# Tuning a minibinder against a CheY-like receiver domain

The target is a CheY-like response regulator receiver domain from Methanomicrobiales. The site consists mainly of one helix and the neighboring loops, and the 79-residue binder faces it with helices 2 and 3.

Target sequence: MSDQTIFIVEDNPVIADLISWRLTEMGYHVAGTAEDSTQALIRIGEIHPALVLMDINLPGEMDGIDAASEIIEKFKIPIVYISSILDADIMERAKKTKPRGYIVKPFTDNQLRATIEMALQG

Starting binder: HNYTRAELFDLLLRFWADVQRREGRDVTFEETLFIVATEVSKQKSNTARVTFTEDGEEISFEITAAELLALFREYRARQ

Structure prediction before any mutation:
């Protein structure tokens, strides 16, 4: 039995708070949140969570896919993408980073739980 | 048009009823808040216009990111 900590990268504070609340209700430990890629990379490197939920649509120069690629390469932490976009080109870019999951906002508790459970098994 | 927090909560509950009616399934209030939060996140002004139908009338209201966050945190505290 191990502690499973999750870090959330999401620039919308309502969405970040909602996801954090639902994960906590499911019994997961939320290690923190970040609103942009720069803060995310710093915080994730310090915390080394078991899983990162990464919003593809982050503001700024580095999008969520670029950030996820760096997290996987540097820290070997699995990524689950969260997105409100189902663009084929974005999906292809995301798949190349070999994430542990992909979920579309808005999602249900059942979808979130199933995605997290699968991602943590691998 | 300025709404109190209680009026916004009432409007969100009525929007929730409309979503469930249109979807033809049980949609949770949390999922409904997720829908609204997603719409707010798409707007540069951080304000979404929510429109629903009630008894044949179209009702619209605006909600800001700040208002939604405050309302969500109050809702969560009561759970």
């Amino acid at each position: 039995m191990s502690d499973q900590t999750i870090f959330i990268v999401e620039d919308n504070p309502v969405i970040a708070d909602l996801i954090s609340w639902r994960l906590t209700e499911m019994g997961y430990h939320v290690a923190g949140t970040a609103e942009d890629s720069t803060q995310a990379l710093i915080r994730i490197g310090e915390i080394h969570p078991a899983l990162v939920l990464m919003d593809i649509n982050l503001p700024g120069e580095m999008d969520g896919i670029d950030a996820a690629s760096e997290i996987i390469e540097k820290f070997k932490i699995p990524i689950v993408y969260i997105s409100s976009i189902l663009d084929a080109d974005i999906m292809e870019r995301a798949k190349k980073t070999k994430p542990r999951g992909y979920i579309v906002k808005p999602f249900t508790d059942n979808q979130l739980r199933a995605t997290i459970e699968m991602a943590l098994q691998g | 048009h300025n709404y109190t927090r209680a009026e916004l909560f009432d409007l969100l509950l009525r929007f929730w009823a409309d979503v469930q009616r249109r979807e033809g399934r049980d949609v949770t209030f949390e999922e409904t808040l997720f829908i609204v939060a997603t719409e707010v996140s798409k707007q540069k002004s951080n304000t979404a216009r929510v429109t629903f139908t009630e008894d044949g009338e179209e009702i619209s209201f605006e909600i800001t990111a700040a208002e939604l966050l405050a309302l969500f945190r109050e809702y969560r505290a009561r759970q």

All structures and outcomes here are computed predictions, with no experimental check. Each variant is built on the baseline, meaning the best design so far, and mutations always refer to the binder.

## 1. F34Y and R76N

Binder F34 sits among target I15, L18, I19, K105, P106 and F107, while R76 in helix 3 rests on target W21. Predicted affinity after these mutations stands far below that of the baseline. No reliable pose emerges. Burying a hydroxyl in a greasy patch may be costly, but R76N could also be responsible.

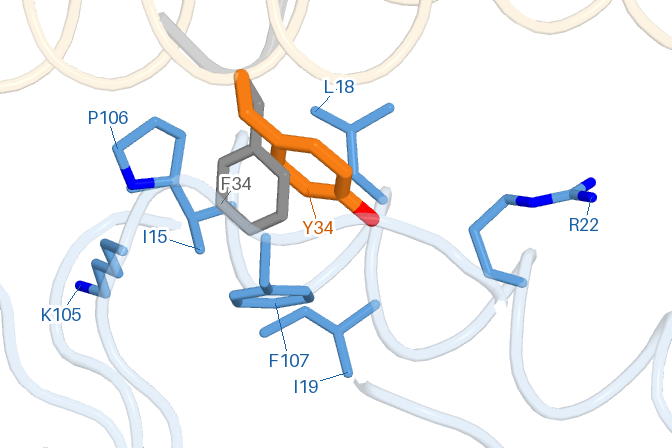
F34Y near target I15, L18 and F107, with the old side chain gray, the new one orange and target residues blue. Only one of the repeated predictions is pictured each time, with dashes for its possible hydrogen bonds; the description keeps to bonds found in a majority of the models.

## 2. F34L

The same helix 2 phenylalanine now changes alone. Following F34L, the binder is expected to bind more tightly, and this becomes the baseline. Leucine keeps target I15, L18, P106 and F107, and binder T38 now reaches target K105. A smaller hydrophobe probably lets the helix settle better.

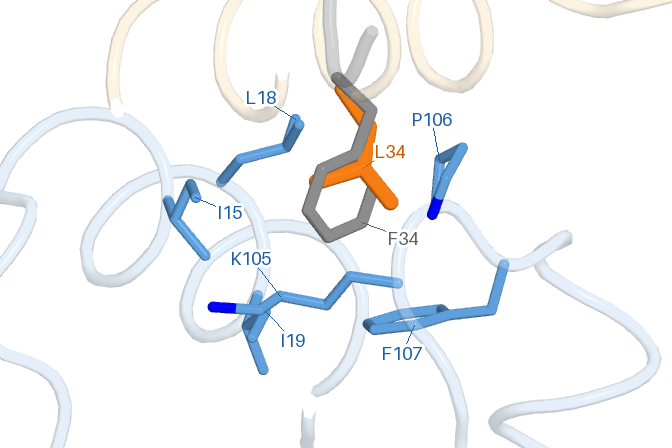
F34L beside target I15, L18, P106 and F107.

## 3. E30A and R73H

E30 in helix 2 lies against target L18, W21 and R22, and R73 in helix 3 forms a salt bridge with target D17. The variant is predicted to perform better than the baseline, so both mutations stay. A30 retains target W21 and R22, and H73 hydrogen-bonds to D17. Taking a carboxylate off a largely nonpolar surface may help, though neither mutation is isolated.

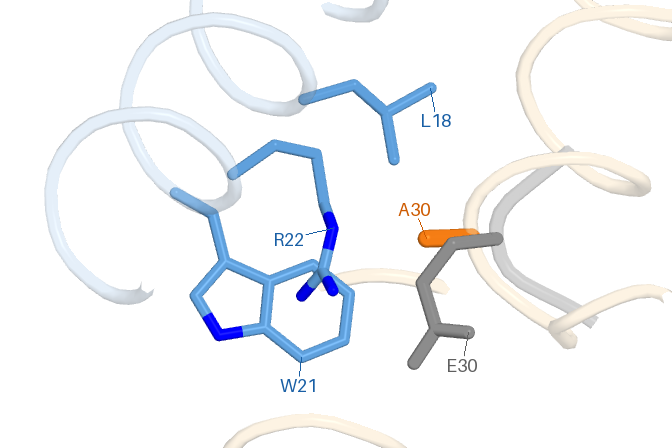
E30A beside target L18, W21 and R22.

## 4. L34W and I35M

Binder L34 contacts target I15, L18, P106 and F107, and its neighbor I35 leans on P106. Against the baseline, this variant loses heavily on predicted affinity. It has no dependable pose; tryptophan plausibly overfills the space, with methionine's share unknown.

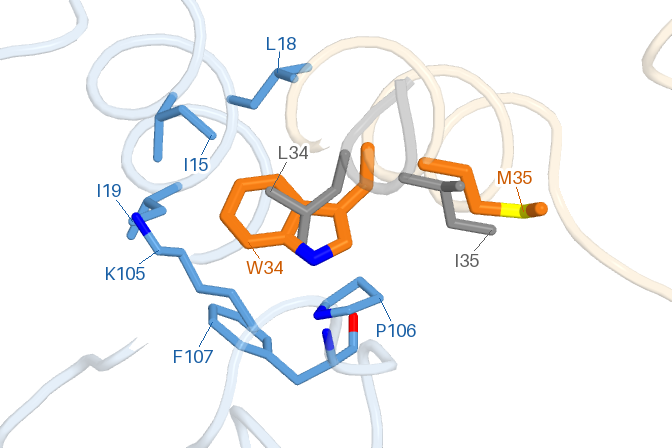
L34W and I35M near target I15, L18, P106 and F107.

## 5. L33V and F72L

L33 in helix 2 touches target L18, and F72 in helix 3 covers target D17, L18 and W21. With both mutations in place, modelled binding is stronger, and they carry forward. Both new residues touch target L18, and L72 keeps W21. Binder R76 gains a salt bridge to target D17, while S41 loses target N12. The trimmed side chains may let helix 3 sit more favorably.

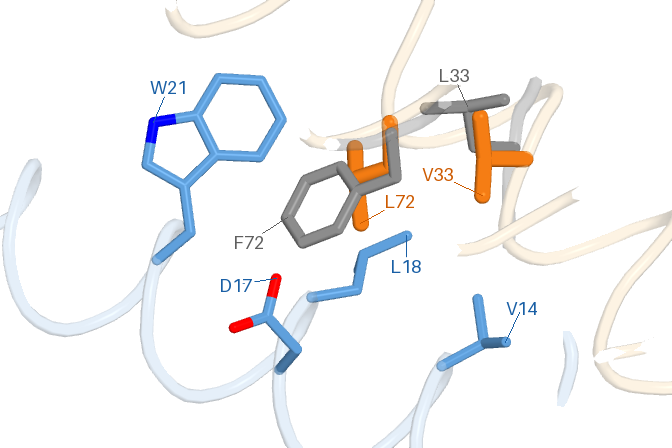
F72L and L33V near target D17, L18 and W21.

## 6. R25Y and L68V

Loop residue R25 grazes target T108, and L68 in helix 3 rests on target V14. Computed affinity falls far below the baseline's, and the binder cannot be placed with confidence. Valine may be too short to cover V14 and is a poorer helix former, but the tyrosine could contribute.

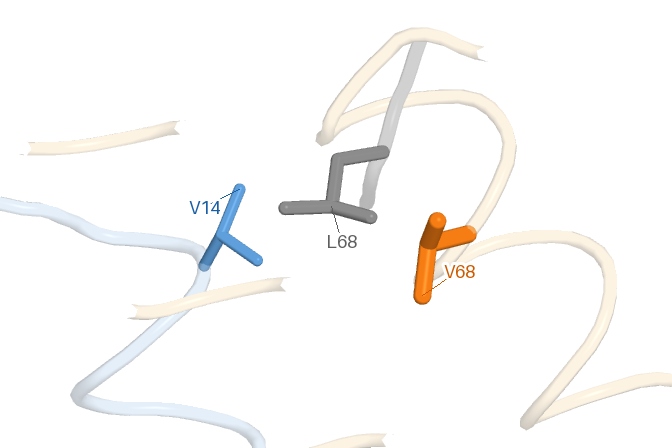
L68V beside target V14.

## 7. A65K and H73R

In helix 3, A65 just brushes target V14 and H73 hydrogen-bonds to target D17. Following these mutations, the binder is predicted to bind more tightly, and both are kept. K65 lies along target N12 and P13, R73 restores its salt bridge, and binder S41 hydrogen-bonds to N12. These gains may outweigh binder L34 losing target L18. Binder E31 also gives up a backbone hydrogen bond to target D109, along with their like-charge contact.

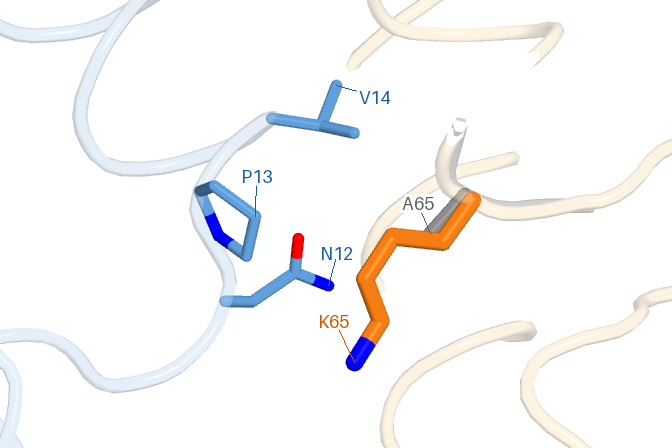
A65K near target N12, P13 and V14.

## 8. R25E and L34V

R25 skims target T108, while L34 sits on target I15, P106 and F107. The variant performs worse than the baseline in the prediction. The new glutamate makes no lasting contact, and V34 trades target I15 for L18. A β-branched residue in the helix or extra negative charge near target D109 could be the cause.

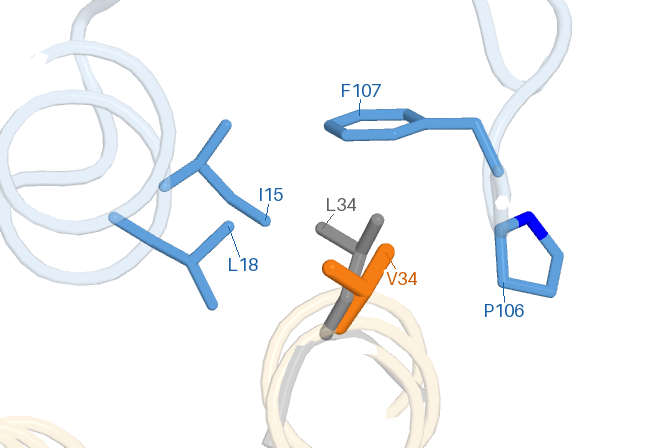
L34V among target I15, L18, P106 and F107.

## 9. L34A and D55G

L34 again starts on target I15, P106 and F107, and loop residue D55 has no stable target contact. This variant ties on predicted affinity, so the baseline stays. A34 keeps only target F107, and the contacts don't explain why that costs so little.

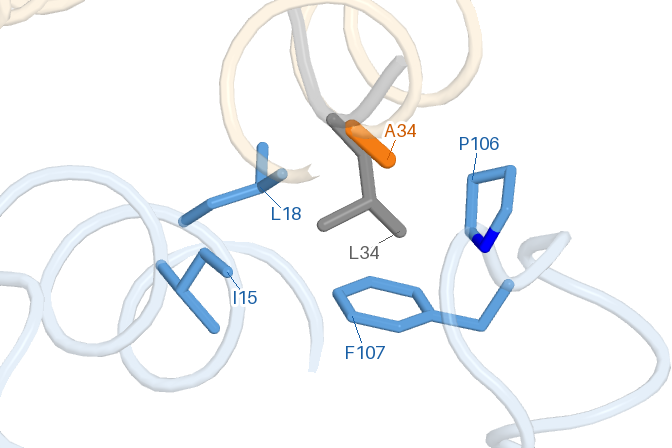
L34A with target I15, L18, P106 and F107.

## 10. R49T

R49, in the binder's first strand, has no regular partner on the target. With R49T in place, computed binding is about the same, and the mutation is dropped. Threonine has no partner either, as expected for a position outside the interface.

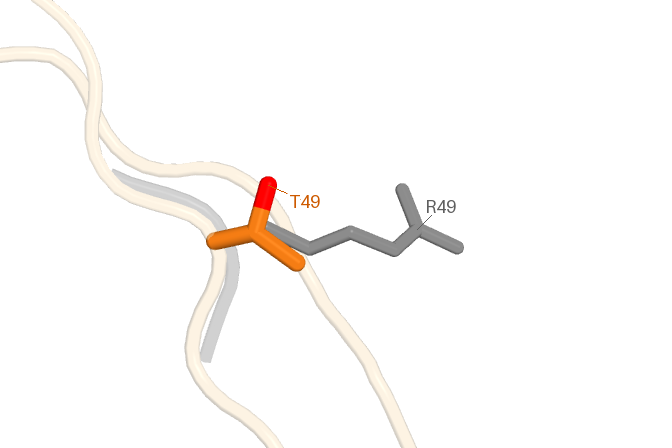
R49T, with no target residue near enough to draw.

## 11. R73K

Binder R73 pairs with target D17. Predicted affinity after R73K stands level with the baseline, which is retained. Lysine only grazes D17, so this salt bridge seems dispensable, perhaps because binder R76 engages the same carboxylate.

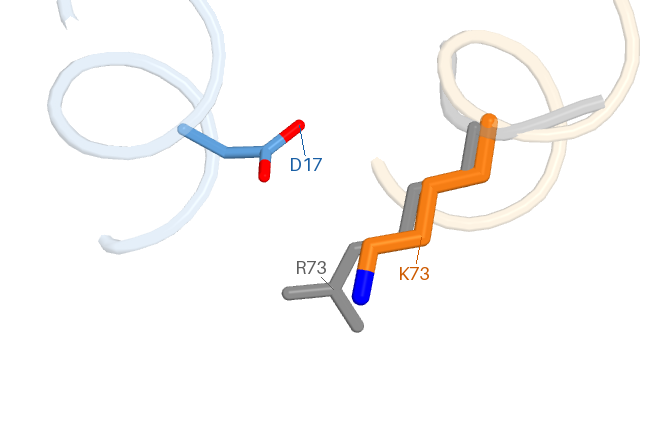
R73K beside target D17.

## 12. L69M and R76E

L69 in helix 3 touches target P13, V14 and D17, while R76 bridges to D17 and lies on target W21. Following these mutations, the binder is expected to bind less tightly. M69 keeps the same partners and E76 still touches W21, but its negative charge now sits beside D17. Repulsion is the likeliest explanation.

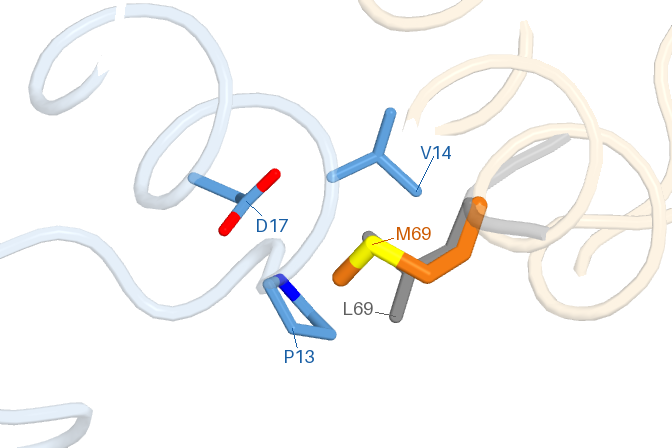
L69M near target P13, V14 and D17.

## 13. E31D and I35F

In helix 2, E31 rests against target T108 and I35 against target P106. The variant is predicted to perform far worse than the baseline. D31 loses T108 and lies near the like charge of target D109, while F35 hardly meets P106. Poorer packing along this target loop probably matters, through either mutation or both.

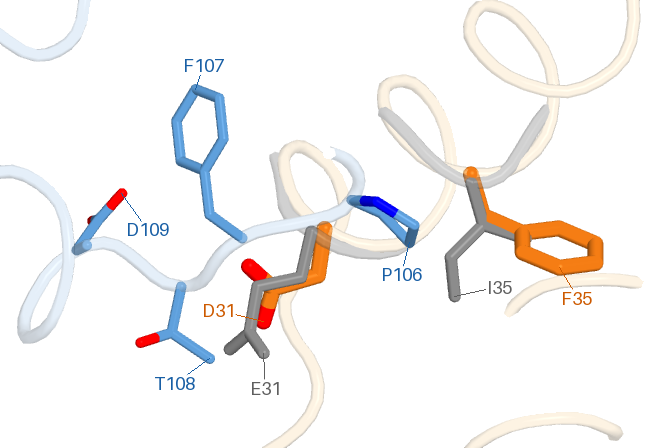
E31D and I35F near target P106, T108 and D109.

## 14. E31G and L72E

E31 contacts target T108, and L72 contacts target D17, L18 and W21. Against the baseline, the variant loses badly on computed affinity, and no convincing complex forms. Glycine may loosen helix 2, while glutamate would bring a charge against nonpolar residues and an aspartate.

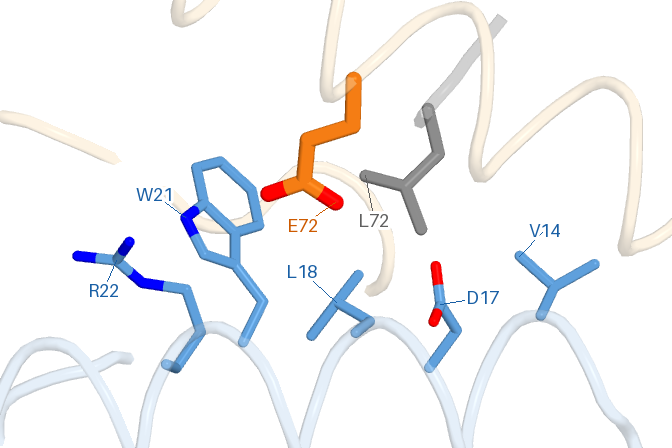
L72E laid onto the earlier design's pose, near target D17, L18 and W21.

## 15. R25K and V40M

R25 lightly touches target T108, and V40 in helix 2 has no consistent target contact. With both mutations in place, predicted binding is stronger, giving a new baseline. K25 has no steady partner and M40 only brushes target N12. Binder K42 now meets target S84, and E31 regains its backbone hydrogen bond to target D109 despite their like charges. The benefit may be indirect.

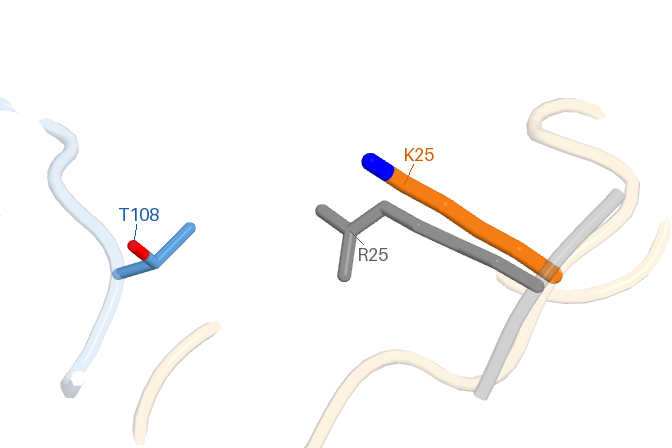
R25K near target T108.

## 16. K65Y and L69N

K65 lies on target N12, and L69 on target V14 and D17. Modelled affinity after these mutations stands far below the baseline's. Y65 keeps N12, while N69 keeps only V14. A polar amide likely covers that valine poorly, although tyrosine's effect can't be separated out.

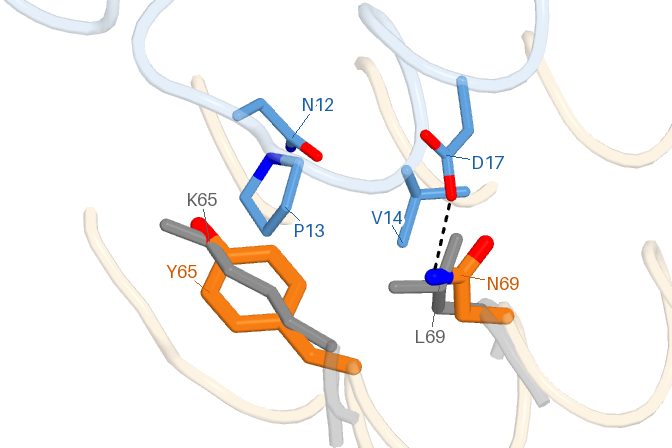
K65Y and L69N near target N12, V14 and D17.

## 17. A30R and L72F

A30 touches target L18, W21 and R22, and L72 shares the first two. The mutated binder is expected to bind about as tightly as the baseline, so neither change is kept. R30 forms salt bridges with target E25 and D109 but approaches the positive R22, and F72 adds target D17. Repulsion and desolvation may cancel the extra contacts.

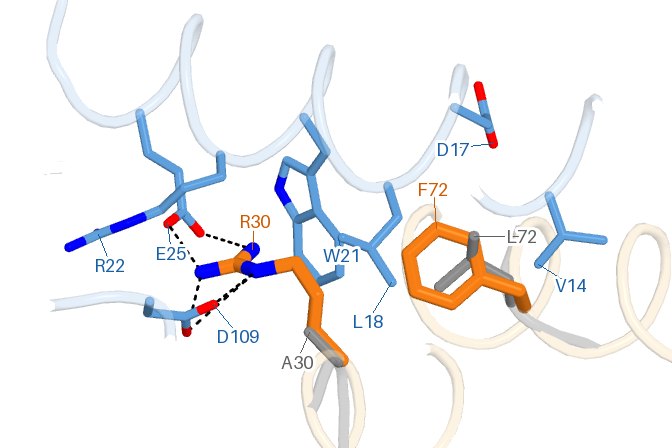
A30R and L72F near target D17, W21, R22, E25 and D109.

## 18. T38V and R76L

T38 in helix 2 sits against target K105 and P106, and R76 engages target D17 and W21. This variant performs far worse than the baseline in the prediction, with no trustworthy pose. Leucine cannot form the salt bridge and valine lacks threonine's hydroxyl; either loss could matter.

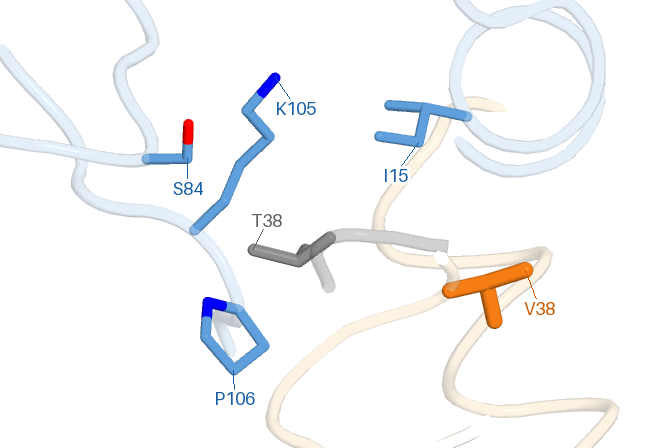
T38V laid onto the earlier design's pose, near target S84, K105 and P106.

## 19. F9Y and K42R

F9 in helix 1 makes no lasting target contact, and K42 in helix 2 touches target S84. With both mutations in place, predicted binding is about the same, and the baseline stands. Y9 stays out of contact, while R42 hydrogen-bonds to the backbone of target S84 and K105. Those bonds may merely replace bonds to water.

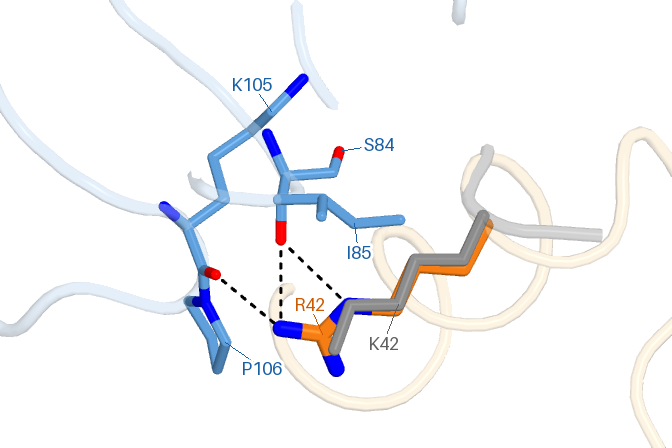
K42R near target S84 and K105.

## What this target wants

The best design is variant 15, predicted to bind far better than the start. It carries R25K, E30A, L33V, F34L, V40M, A65K and F72L.

Final binder: HNYTRAELFDLLLRFWADVQRREGKDVTFAETVLIVATEMSKQKSNTARVTFTEDGEEISFEITKAELLALLREYRARQ

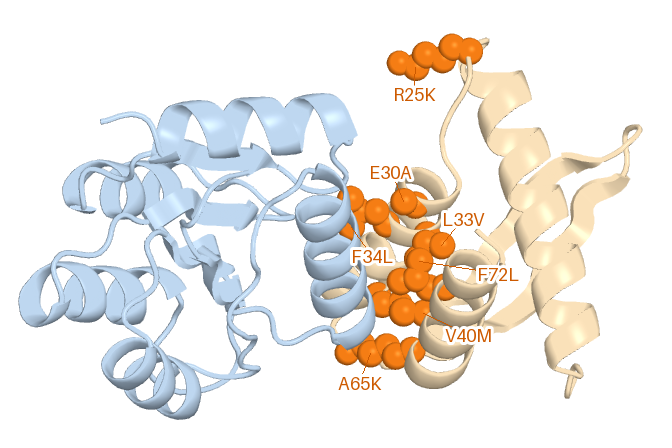
The final complex, with the target pale blue, the binder pale orange and side chains that differ from the start as orange spheres.

The predictions favor modest-sized hydrophobes over target V14, I15, L18, W21, P106 and F107. The cleanest evidence is at binder position 34, where leucine beats phenylalanine as a single mutation. Binder A30, V33, I35, A37, L68, L69 and L72 complete this surface, with Y75 on target W21.

Around it, they favor positive charge facing target D17. Every variant replacing binder R76 does worse, though always with a second mutation, whereas position 73 accepts lysine. Binder E31 and T38 line the target's K105–D109 stretch, and S41 and K65 meet target N12. Extra polar bonds from arginine at binder positions 30 or 42 bring no evident gain.

On the evidence of paired mutations, the predictions disfavor large aromatics at binder positions 34 and 35, acids at 72 and 76, shorter side chains at 31 and 68, and a polar residue at 69.